Target, a bacterial Crp/Fnr family transcriptional regulator: MAAEMLGILGGLRLFRDLGPDALEQIAARCVVRKVPARRQLFRMGDPCEGLWVVVRGRVRVYRASRSGREQVLHDQGPGQPLAEVPLFDGGSCPAHARAEEDSELLFLPRADFELLYRSEPAIADAVIRDLGRRLRGAVRLIEKISLRDVPSRVGLTLLEFASAATGPPGPDGAARVGAAGVDRSRPFELSLTQTELAESLAATRESVARGLRTLREEGLIEQEGTRVRIPDPEALEARCWGM

Starting binder, a nanobody (VHH): QVQLVESGGGPVEAGGSLRLSCAASGRINSDYALAWFRQAPGKEREFLSVLYLGNGATSIADSVKGRFTMSRDPAKITVYLQMNGLKPEDTAVYYCAAGNQDPRRNPFAPEGYADWGQGTQVTVSS

In silico complex, binder last:
Amino acid sequence: MAAEMLGILGGLRLFRDLGPDALEQIAARCVVRKVPARRQLFRMGDPCEGLWVVVRGRVRVYRASRSGREQVLHDQGPGQPLAEVPLFDGGSCPAHARAEEDSELLFLPRADFELLYRSEPAIADAVIRDLGRRLRGAVRLIEKISLRDVPSRVGLTLLEFASAATGPPGPDGAARVGAAGVDRSRPFELSLTQTELAESLAATRESVARGLRTLREEGLIEQEGTRVRIPDPEALEARCWGM
Amino acid sequence: QVQLVESGGGPVEAGGSLRLSCAASGRINSDYALAWFRQAPGKEREFLSVLYLGNGATSIADSVKGRFTMSRDPAKITVYLQMNGLKPEDTAVYYCAAGNQDPRRNPFAPEGYADWGQGTQVTVSS
Repeated sequence: MAAEMLGILGGLRLFRDLGPDALEQIAARCVVRKVPARRQLFRMGDPCEGLWVVVRGRVRVYRASRSGREQVLHDQGPGQPLAEVPLFDGGSCPAHARAEEDSELLFLPRADFELLYRSEPAIADAVIRDLGRRLRGAVRLIEKISLRDVPSRVGLTLLEFASAATGPPGPDGAARVGAAGVDRSRPFELSLTQTELAESLAATRESVARGLRTLREEGLIEQEGTRVRIPDPEALEARCWGM
Repeated sequence: QVQLVESGGGPVEAGGSLRLSCAASGRINSDYALAWFRQAPGKEREFLSVLYLGNGATSIADSVKGRFTMSRDPAKITVYLQMNGLKPEDTAVYYCAAGNQDPRRNPFAPEGYADWGQGTQVTVSS
């Protein structure tokens, strides 16, 4: 259990720059929580009590839509964290979280994190670096939304998925490909529905559907269901940036 | 883009040991994780271990805990899988994989990794 905790905590992007001593101090403050299926971990607007990390199981993060239906933001599985931002600023939970199956999680109480943050400069430095990375990501998103039409925003998002796609070659030879330089022209699975994609782009589902059709008609993407291929990623990128 | 080259596989008798190596090169930095997976004939790829380049933290699968240890060369981006107490059921192709640390990816599943080596065969005789 202790070694499992250290591996999970060290795998968090937030803690990537922390050495083993700092990770051990964090692990010593974590508690294990078993959470049955359907149990609410926290609700939107609740005070943040700490950081959660999934060890086993699956936790759904969602908001209520205007219709009252659940608007799923994402699911978190093993090794993935919840409620990172409120940990830093003491704000309220930005969404609801519910276990979708019997789950085991690590919980780091906010008060314990704050104690460690004050006593260990390495932990404070790690938080600052993580926030800097997030800020750069937000600036890139603003640039996409501000400067490009919906087909361009869809195309740039597909390029990000192609760059982030991971996984082994399958029996059919299809591979998920990561960061730039790896073959972004290989097929990948789009993990978002058109509705979810529209929400991430501040657009309507209909405009995203038209955007996808526009890119297909221009020969810049190929799509069959959720499977997408970008035959010429450089051409798609040039199209999206108006080059 | 990360290139990965595995070595160190081969035949070994039950109870024996092997050390696999994976040399990583290309566009790899402290934001990356390197992992070992294996695939026995007719089975899905199985997670064995991961090492995070930023802090050196590791996780290891329960099925091999106590027998397998993952480590890194401090001077270069080469990771090792030390396998002790080998059993016939450990016979598989062993793969090295690389991926960015991303909170939306499952680090214990093949889908969490973008770059893969060609694999090295380990055969454990009874």

The site spanned the target's helical stretch from Ala3 to Gly11, the following loop with Arg13 and Arg16, and a patch from Asp75 to Gln80. The nanobody approached it mainly through CDR2 and CDR3. Numbering is sequential along each chain, not an antibody scheme. All structures and binding effects here were computed, not measured in a laboratory.

## Variant 1

With Tyr52Ala + Pro110His in place, the target was predicted to be engaged far worse than by the starting design, which stayed the running best. No reliable pose emerged. CDR2's Tyr52 had covered target Gly10 and Gly11, whereas CDR3's Pro110 had no steady contact. Alanine probably left the glycines exposed, though the substitutions were not separated.

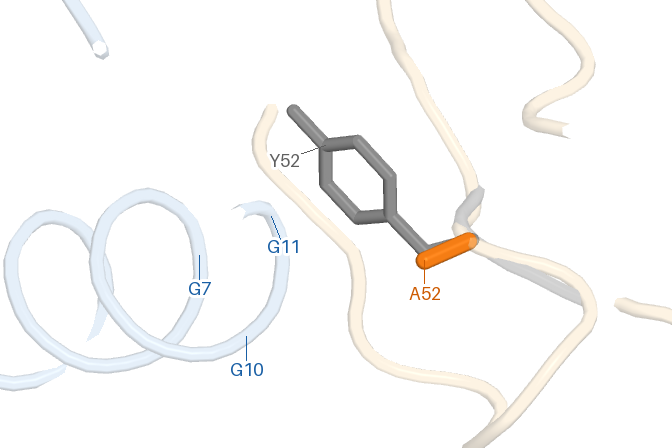
Tyr52Ala overlaid on the earlier pose near target Gly7, Gly10 and Gly11, with the old side chain gray, the new one orange and target residues blue. Throughout, dashed lines are the polar contacts of just the one model drawn; the text counts only contacts that most of the models share.

## Variant 2

Relative to the running best, Arg105Lys + Phe108Tyr + Ala109Gly made the modelled interaction stronger, and all three CDR3 substitutions were kept. Arg105 had only grazed target Gln80, but Lys105 hydrogen-bonded to it through its backbone. The ring at 108 moved from target Ile8 and Pro78 to Pro78 and Gly79, while 109 still lacked steady contact. The pose shifted, adding a salt bridge from binder Asp31 to target Arg133 and hydrogen bonds to target His74 and Gln76. No single substitution could be credited.

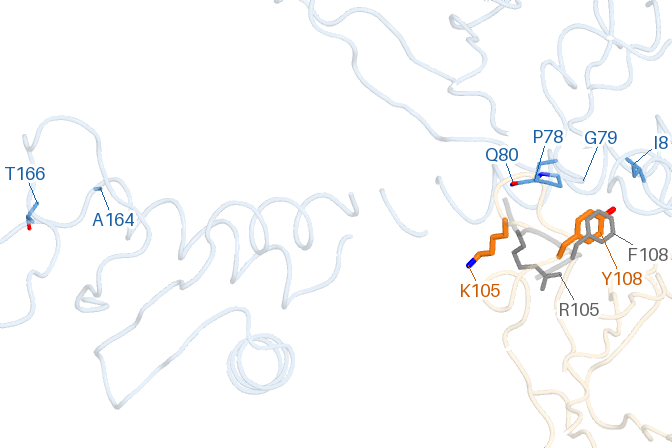
Phe108Tyr and Arg105Lys near target Ile8, Pro78, Gly79 and Gln80.

## Variant 3

For Gln101Met + Pro103Lys, the predicted outcome was a gain of affinity, and this became the running best. In CDR3, Met101 replaced a hydrogen bond to target Gly11 with packing against Gly11, Arg13 and Arg16, plausibly suiting the arginines' hydrocarbon stems. Lys103 gave up proline's contacts with target Arg13, Gln76, Gln80 and Pro81. As the pose shifted, binder Asp102 formed a salt bridge with target Arg16, and binder Arg104 left target His74 to hydrogen-bond with the Gly11 backbone. The bridge to Arg133 disappeared.

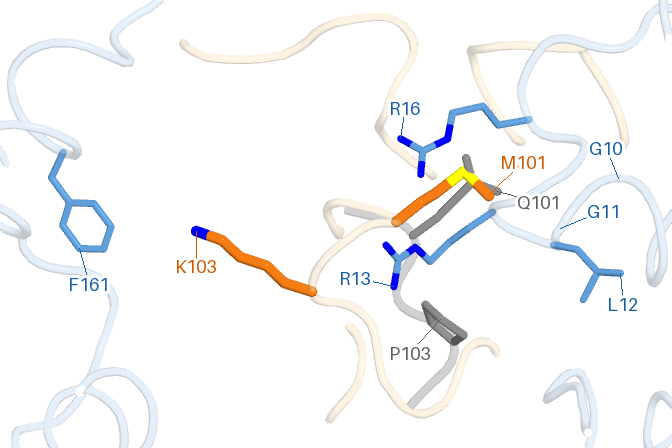
Gln101Met and Pro103Lys near target Gly11, Arg13 and Arg16, with the old binder overlaid on the new pose.

## Variant 4

With Arg104Pro + Tyr108Phe, predicted engagement was far worse than with the running best, and the pair was dropped. No dependable pose was found. Proline could not donate Arg104's hydrogen bond to target Gly11, and phenylalanine removed the hydroxyl from the ring beside target Pro78 and Gly79. Either might have mattered.

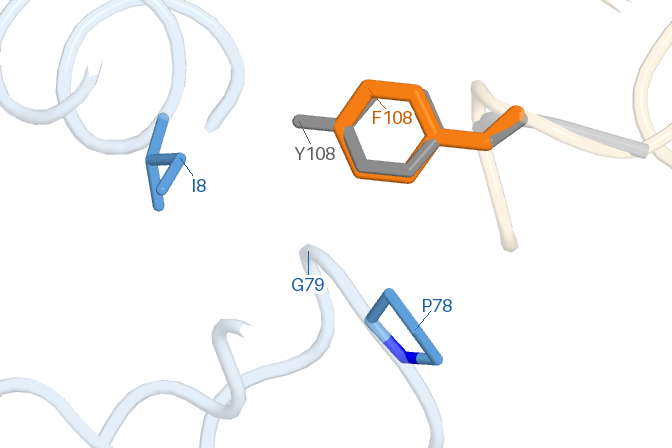
Tyr108Phe overlaid on the earlier pose near target Ile8, Pro78 and Gly79.

## Variant 5

Ser59Leu made the computed interaction stronger and was carried forward. This CDR2 serine had scarcely reached target Gly7 and Ile8, whereas leucine packed against both and Glu4, probably filling space along the helix. The pose adjusted: binder Asp102 gained a backbone hydrogen bond to target Arg13, while binder Met101 stopped packing against that arginine.

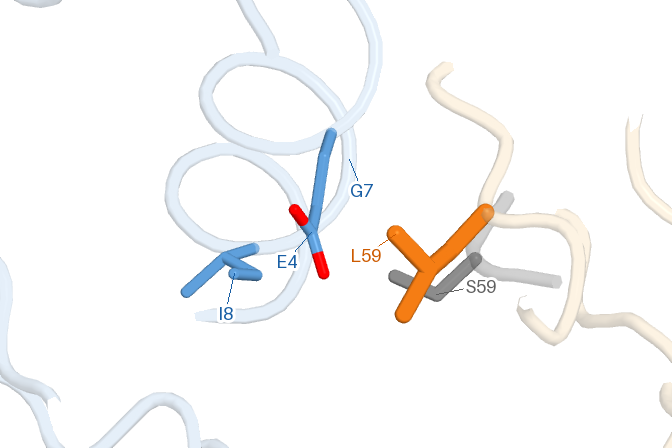
Ser59Leu beside target Glu4, Gly7 and Ile8.

## Variant 6

For Tyr108Gln, the prediction was essentially no change in affinity, so tyrosine stayed. Glutamine kept the contact with target Pro78 but lost Gly79. Meanwhile, binder Met101 regained packing on target Arg13, and binder Pro107 reached target Gln80. An aromatic ring was apparently dispensable here.

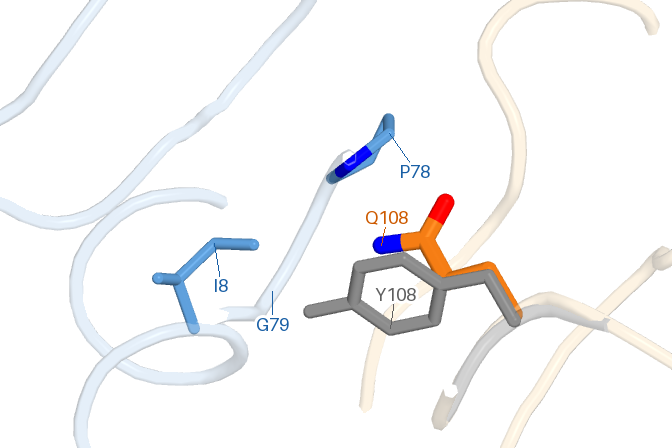
Tyr108Gln near target Ile8, Pro78 and Gly79, with the old binder overlaid on the new pose.

## Variant 7

With Leu59Ser + Tyr108Phe in place, the target was predicted to be engaged far worse, and the running best stood. Serine gave up leucine's packing on the target helix, but that merely restored variant 3, which had a pose. This variant had no credible one and differed from variant 3 only by Phe108. Since glutamine was tolerated, position 108 seemed to need a polar group beside target Pro78, although the contacts did not show why, and the starting design had managed with phenylalanine.

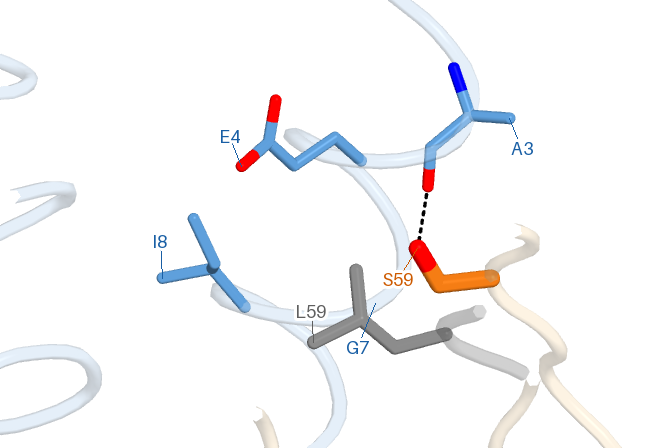
Leu59Ser beside target Ala3, Glu4, Gly7 and Ile8.

## Variant 8

Relative to the running best, Asp31Glu + Leu59Phe left the modelled interaction about as strong, and neither was adopted. Phe59 covered the same target residues as leucine. In CDR1, Glu31 packed against target Arg16 without aspartate's salt bridge. Binder Lys65 gained a bridge to target Glu4, while binder Asp102 lost its backbone bond to target Arg13, so gains and losses may have cancelled.

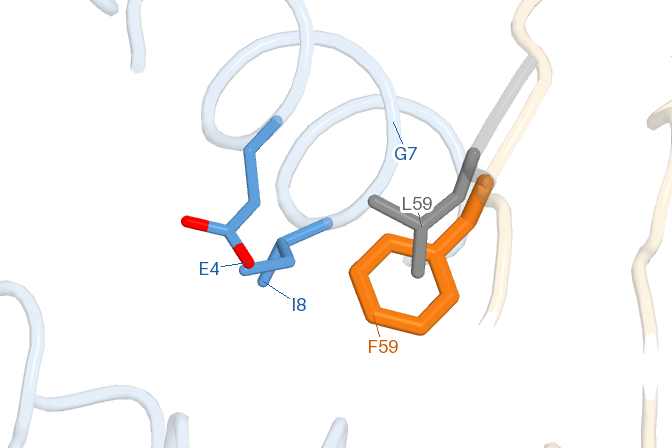
Leu59Phe beside target Glu4, Gly7 and Ile8.

## Variant 9

Gly54Pro + Leu59Tyr + Tyr108Phe brought a large predicted loss of affinity and was discarded. The variant could not be placed reliably. Gly54 had lain at the edge of target Arg16 and Asp17, where proline might have strained CDR2, and Tyr59 added a hydroxyl where leucine had met the helix. With the already suspect Phe108 present, neither could be judged alone.

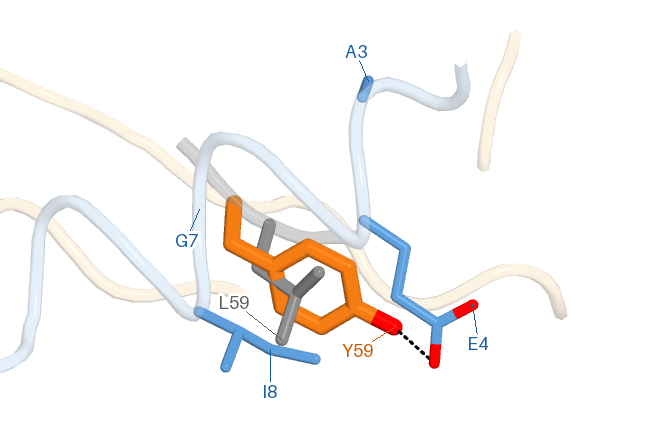
Leu59Tyr beside target Ala3, Glu4, Gly7 and Ile8.

## Variant 10

With Asp31Ile, computed engagement was far worse than with the running best, so aspartate remained. Its salt bridge to target Arg16 was no longer possible, and no convincing pose remained. Because glutamate had been tolerated without that bridge, the likelier requirement was an acidic, or at least polar, neighbour for the arginine.

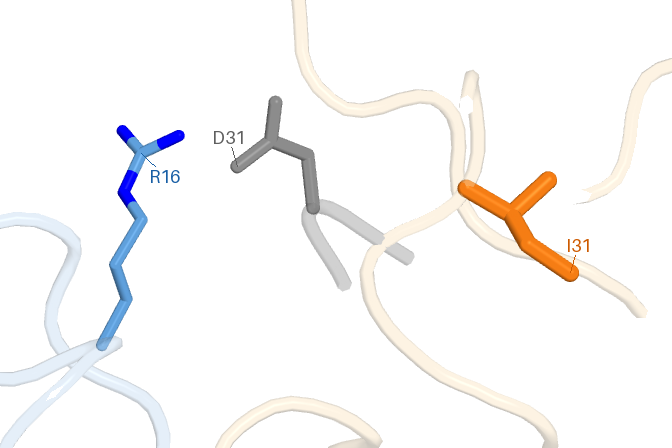
Asp31Ile overlaid on the earlier pose beside target Arg16.

## Variant 11

Asp102Gly made the predicted interaction much weaker and was not kept. Aspartate had supplied a salt bridge to target Arg16 and a backbone hydrogen bond to Arg13, which glycine only brushed. The pose shifted, and binder Met101 lost its own backbone bond to Arg13. Losing the charge and loosening CDR3 probably both contributed.

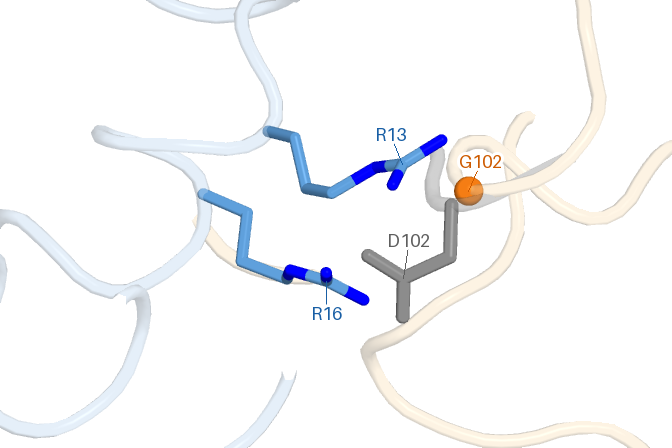
Asp102Gly beside target Arg13 and Arg16.

## Variant 12

For Gly54Tyr + Met101Gln + Pro107Leu, the predicted outcome was a large loss of affinity, leaving the running best unchanged. No trustworthy pose was obtained. The substitutions added bulk near target Arg16 and Asp17, replaced the methionine lying on target Gly11 and Arg16, and removed the rigid proline against target Pro78 and Gly79. Their effects could not be separated.

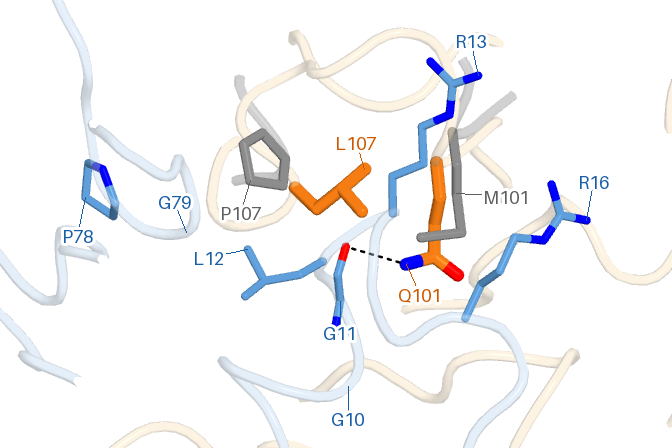
Met101Gln and Pro107Leu near target Gly11, Arg13, Arg16, Pro78 and Gly79.

## Variant 13

With Tyr52Phe in place, the target was predicted to be engaged far worse, and tyrosine was retained. Phenylalanine still covered target Gly10 and Gly11, and binder Asp31 even gained packing on target Arg16. The hydroxyl seemed important, but the contacts did not explain why.

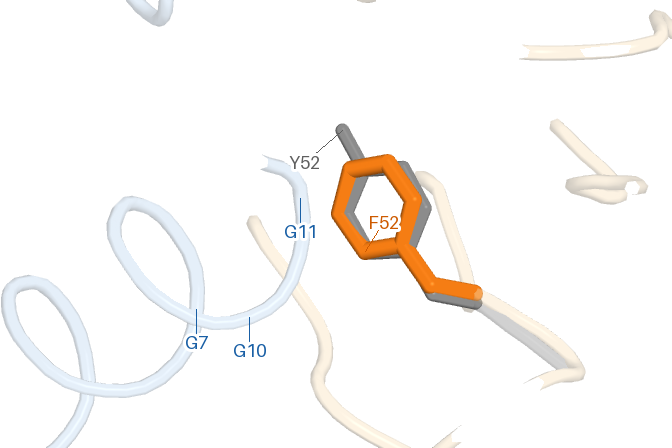
Tyr52Phe near target Gly7, Gly10 and Gly11, with the old binder overlaid on the new pose.

## Variant 14

Relative to the running best, Asn55Leu + Thr58Leu made the modelled interaction much weaker, and both CDR2 substitutions were dropped. No reliable pose was found. Asn55 had hydrogen-bonded to the backbone of target Gly10, Phe15 and Arg16 and packed against Leu23, while Thr58 only skimmed target Ala3 and Gly7. Leucine's side chain cannot hydrogen-bond, making position 55 the likelier, though unproven, cause.

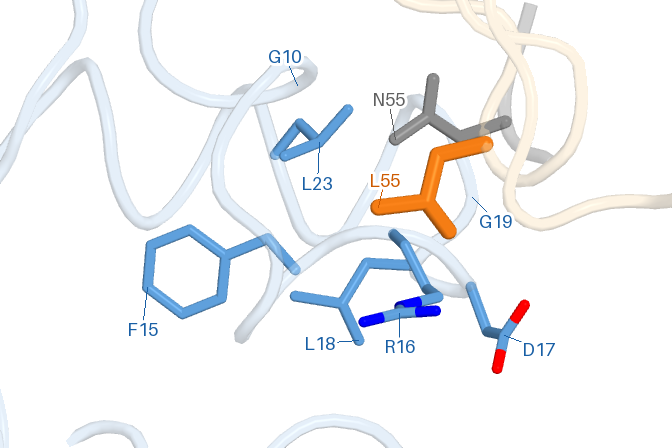
Asn55Leu overlaid on the earlier pose near target Gly10, Phe15, Arg16 and Leu23.

## Variant 15

For Asn106Arg, the predicted outcome was a gain of affinity, and it became the running best. In CDR3, asparagine had grazed target Pro78, and arginine just as lightly touched Asp75, Gly77 and Gln80. Attraction to Asp75 was conceivable, but no salt bridge appeared, and binder Lys65 came near the like-charged target Arg56. The contacts left the gain unexplained.

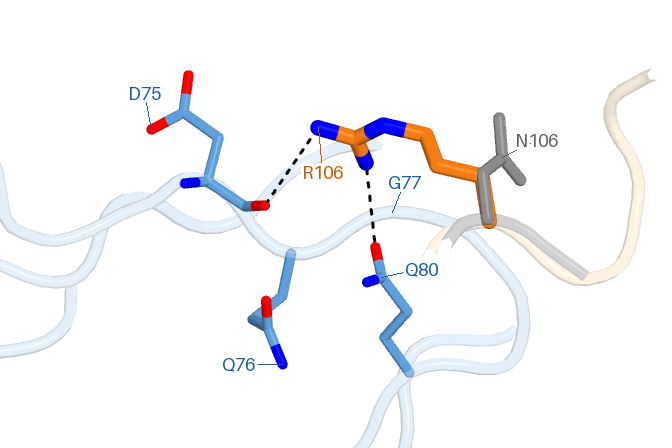
Asn106Arg near target Asp75, Gly77 and Gln80, with the old binder overlaid on the new pose.

## The resulting design

Variant 15 was the overall best, with a confidently modelled interface and far better predicted binding than the start. It carried Ser59Leu + Gln101Met + Pro103Lys + Arg105Lys + Asn106Arg + Phe108Tyr + Ala109Gly.

Final sequence: QVQLVESGGGPVEAGGSLRLSCAASGRINSDYALAWFRQAPGKEREFLSVLYLGNGATLIADSVKGRFTMSRDPAKITVYLQMNGLKPEDTAVYYCAAGNMDKRKRPYGPEGYADWGQGTQVTVSS

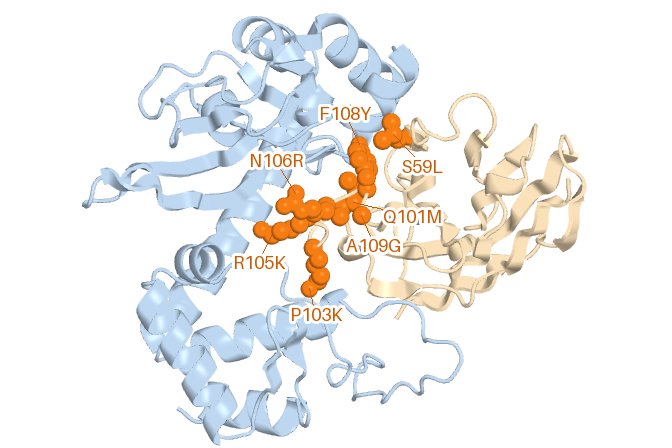
The final complex, with the target pale blue, the binder pale orange and side chains differing from the start as orange spheres.

## What this target wants

The predictions favored acidic binder residues at 31 and 102, facing target Arg16, with Asp102 finally bridging Arg13 too. Around the target's glycine-rich helix, they favored Tyr52 over Gly10 and Gly11, and a sizeable hydrophobe at 59, leucine or perhaps phenylalanine. Asn55 and Arg104 hydrogen-bonded to target backbone and Met101 packed against the arginines, though none was tested alone. Toward the Asp75 to Gln80 patch, the predictions favored arginine at 106 and a polar-tipped residue, tyrosine or glutamine, at 108.

The clearest things to avoid, according to the predictions, were isoleucine at 31, glycine at 102, serine at 59 and phenylalanine at 52 or, in the later designs, at 108.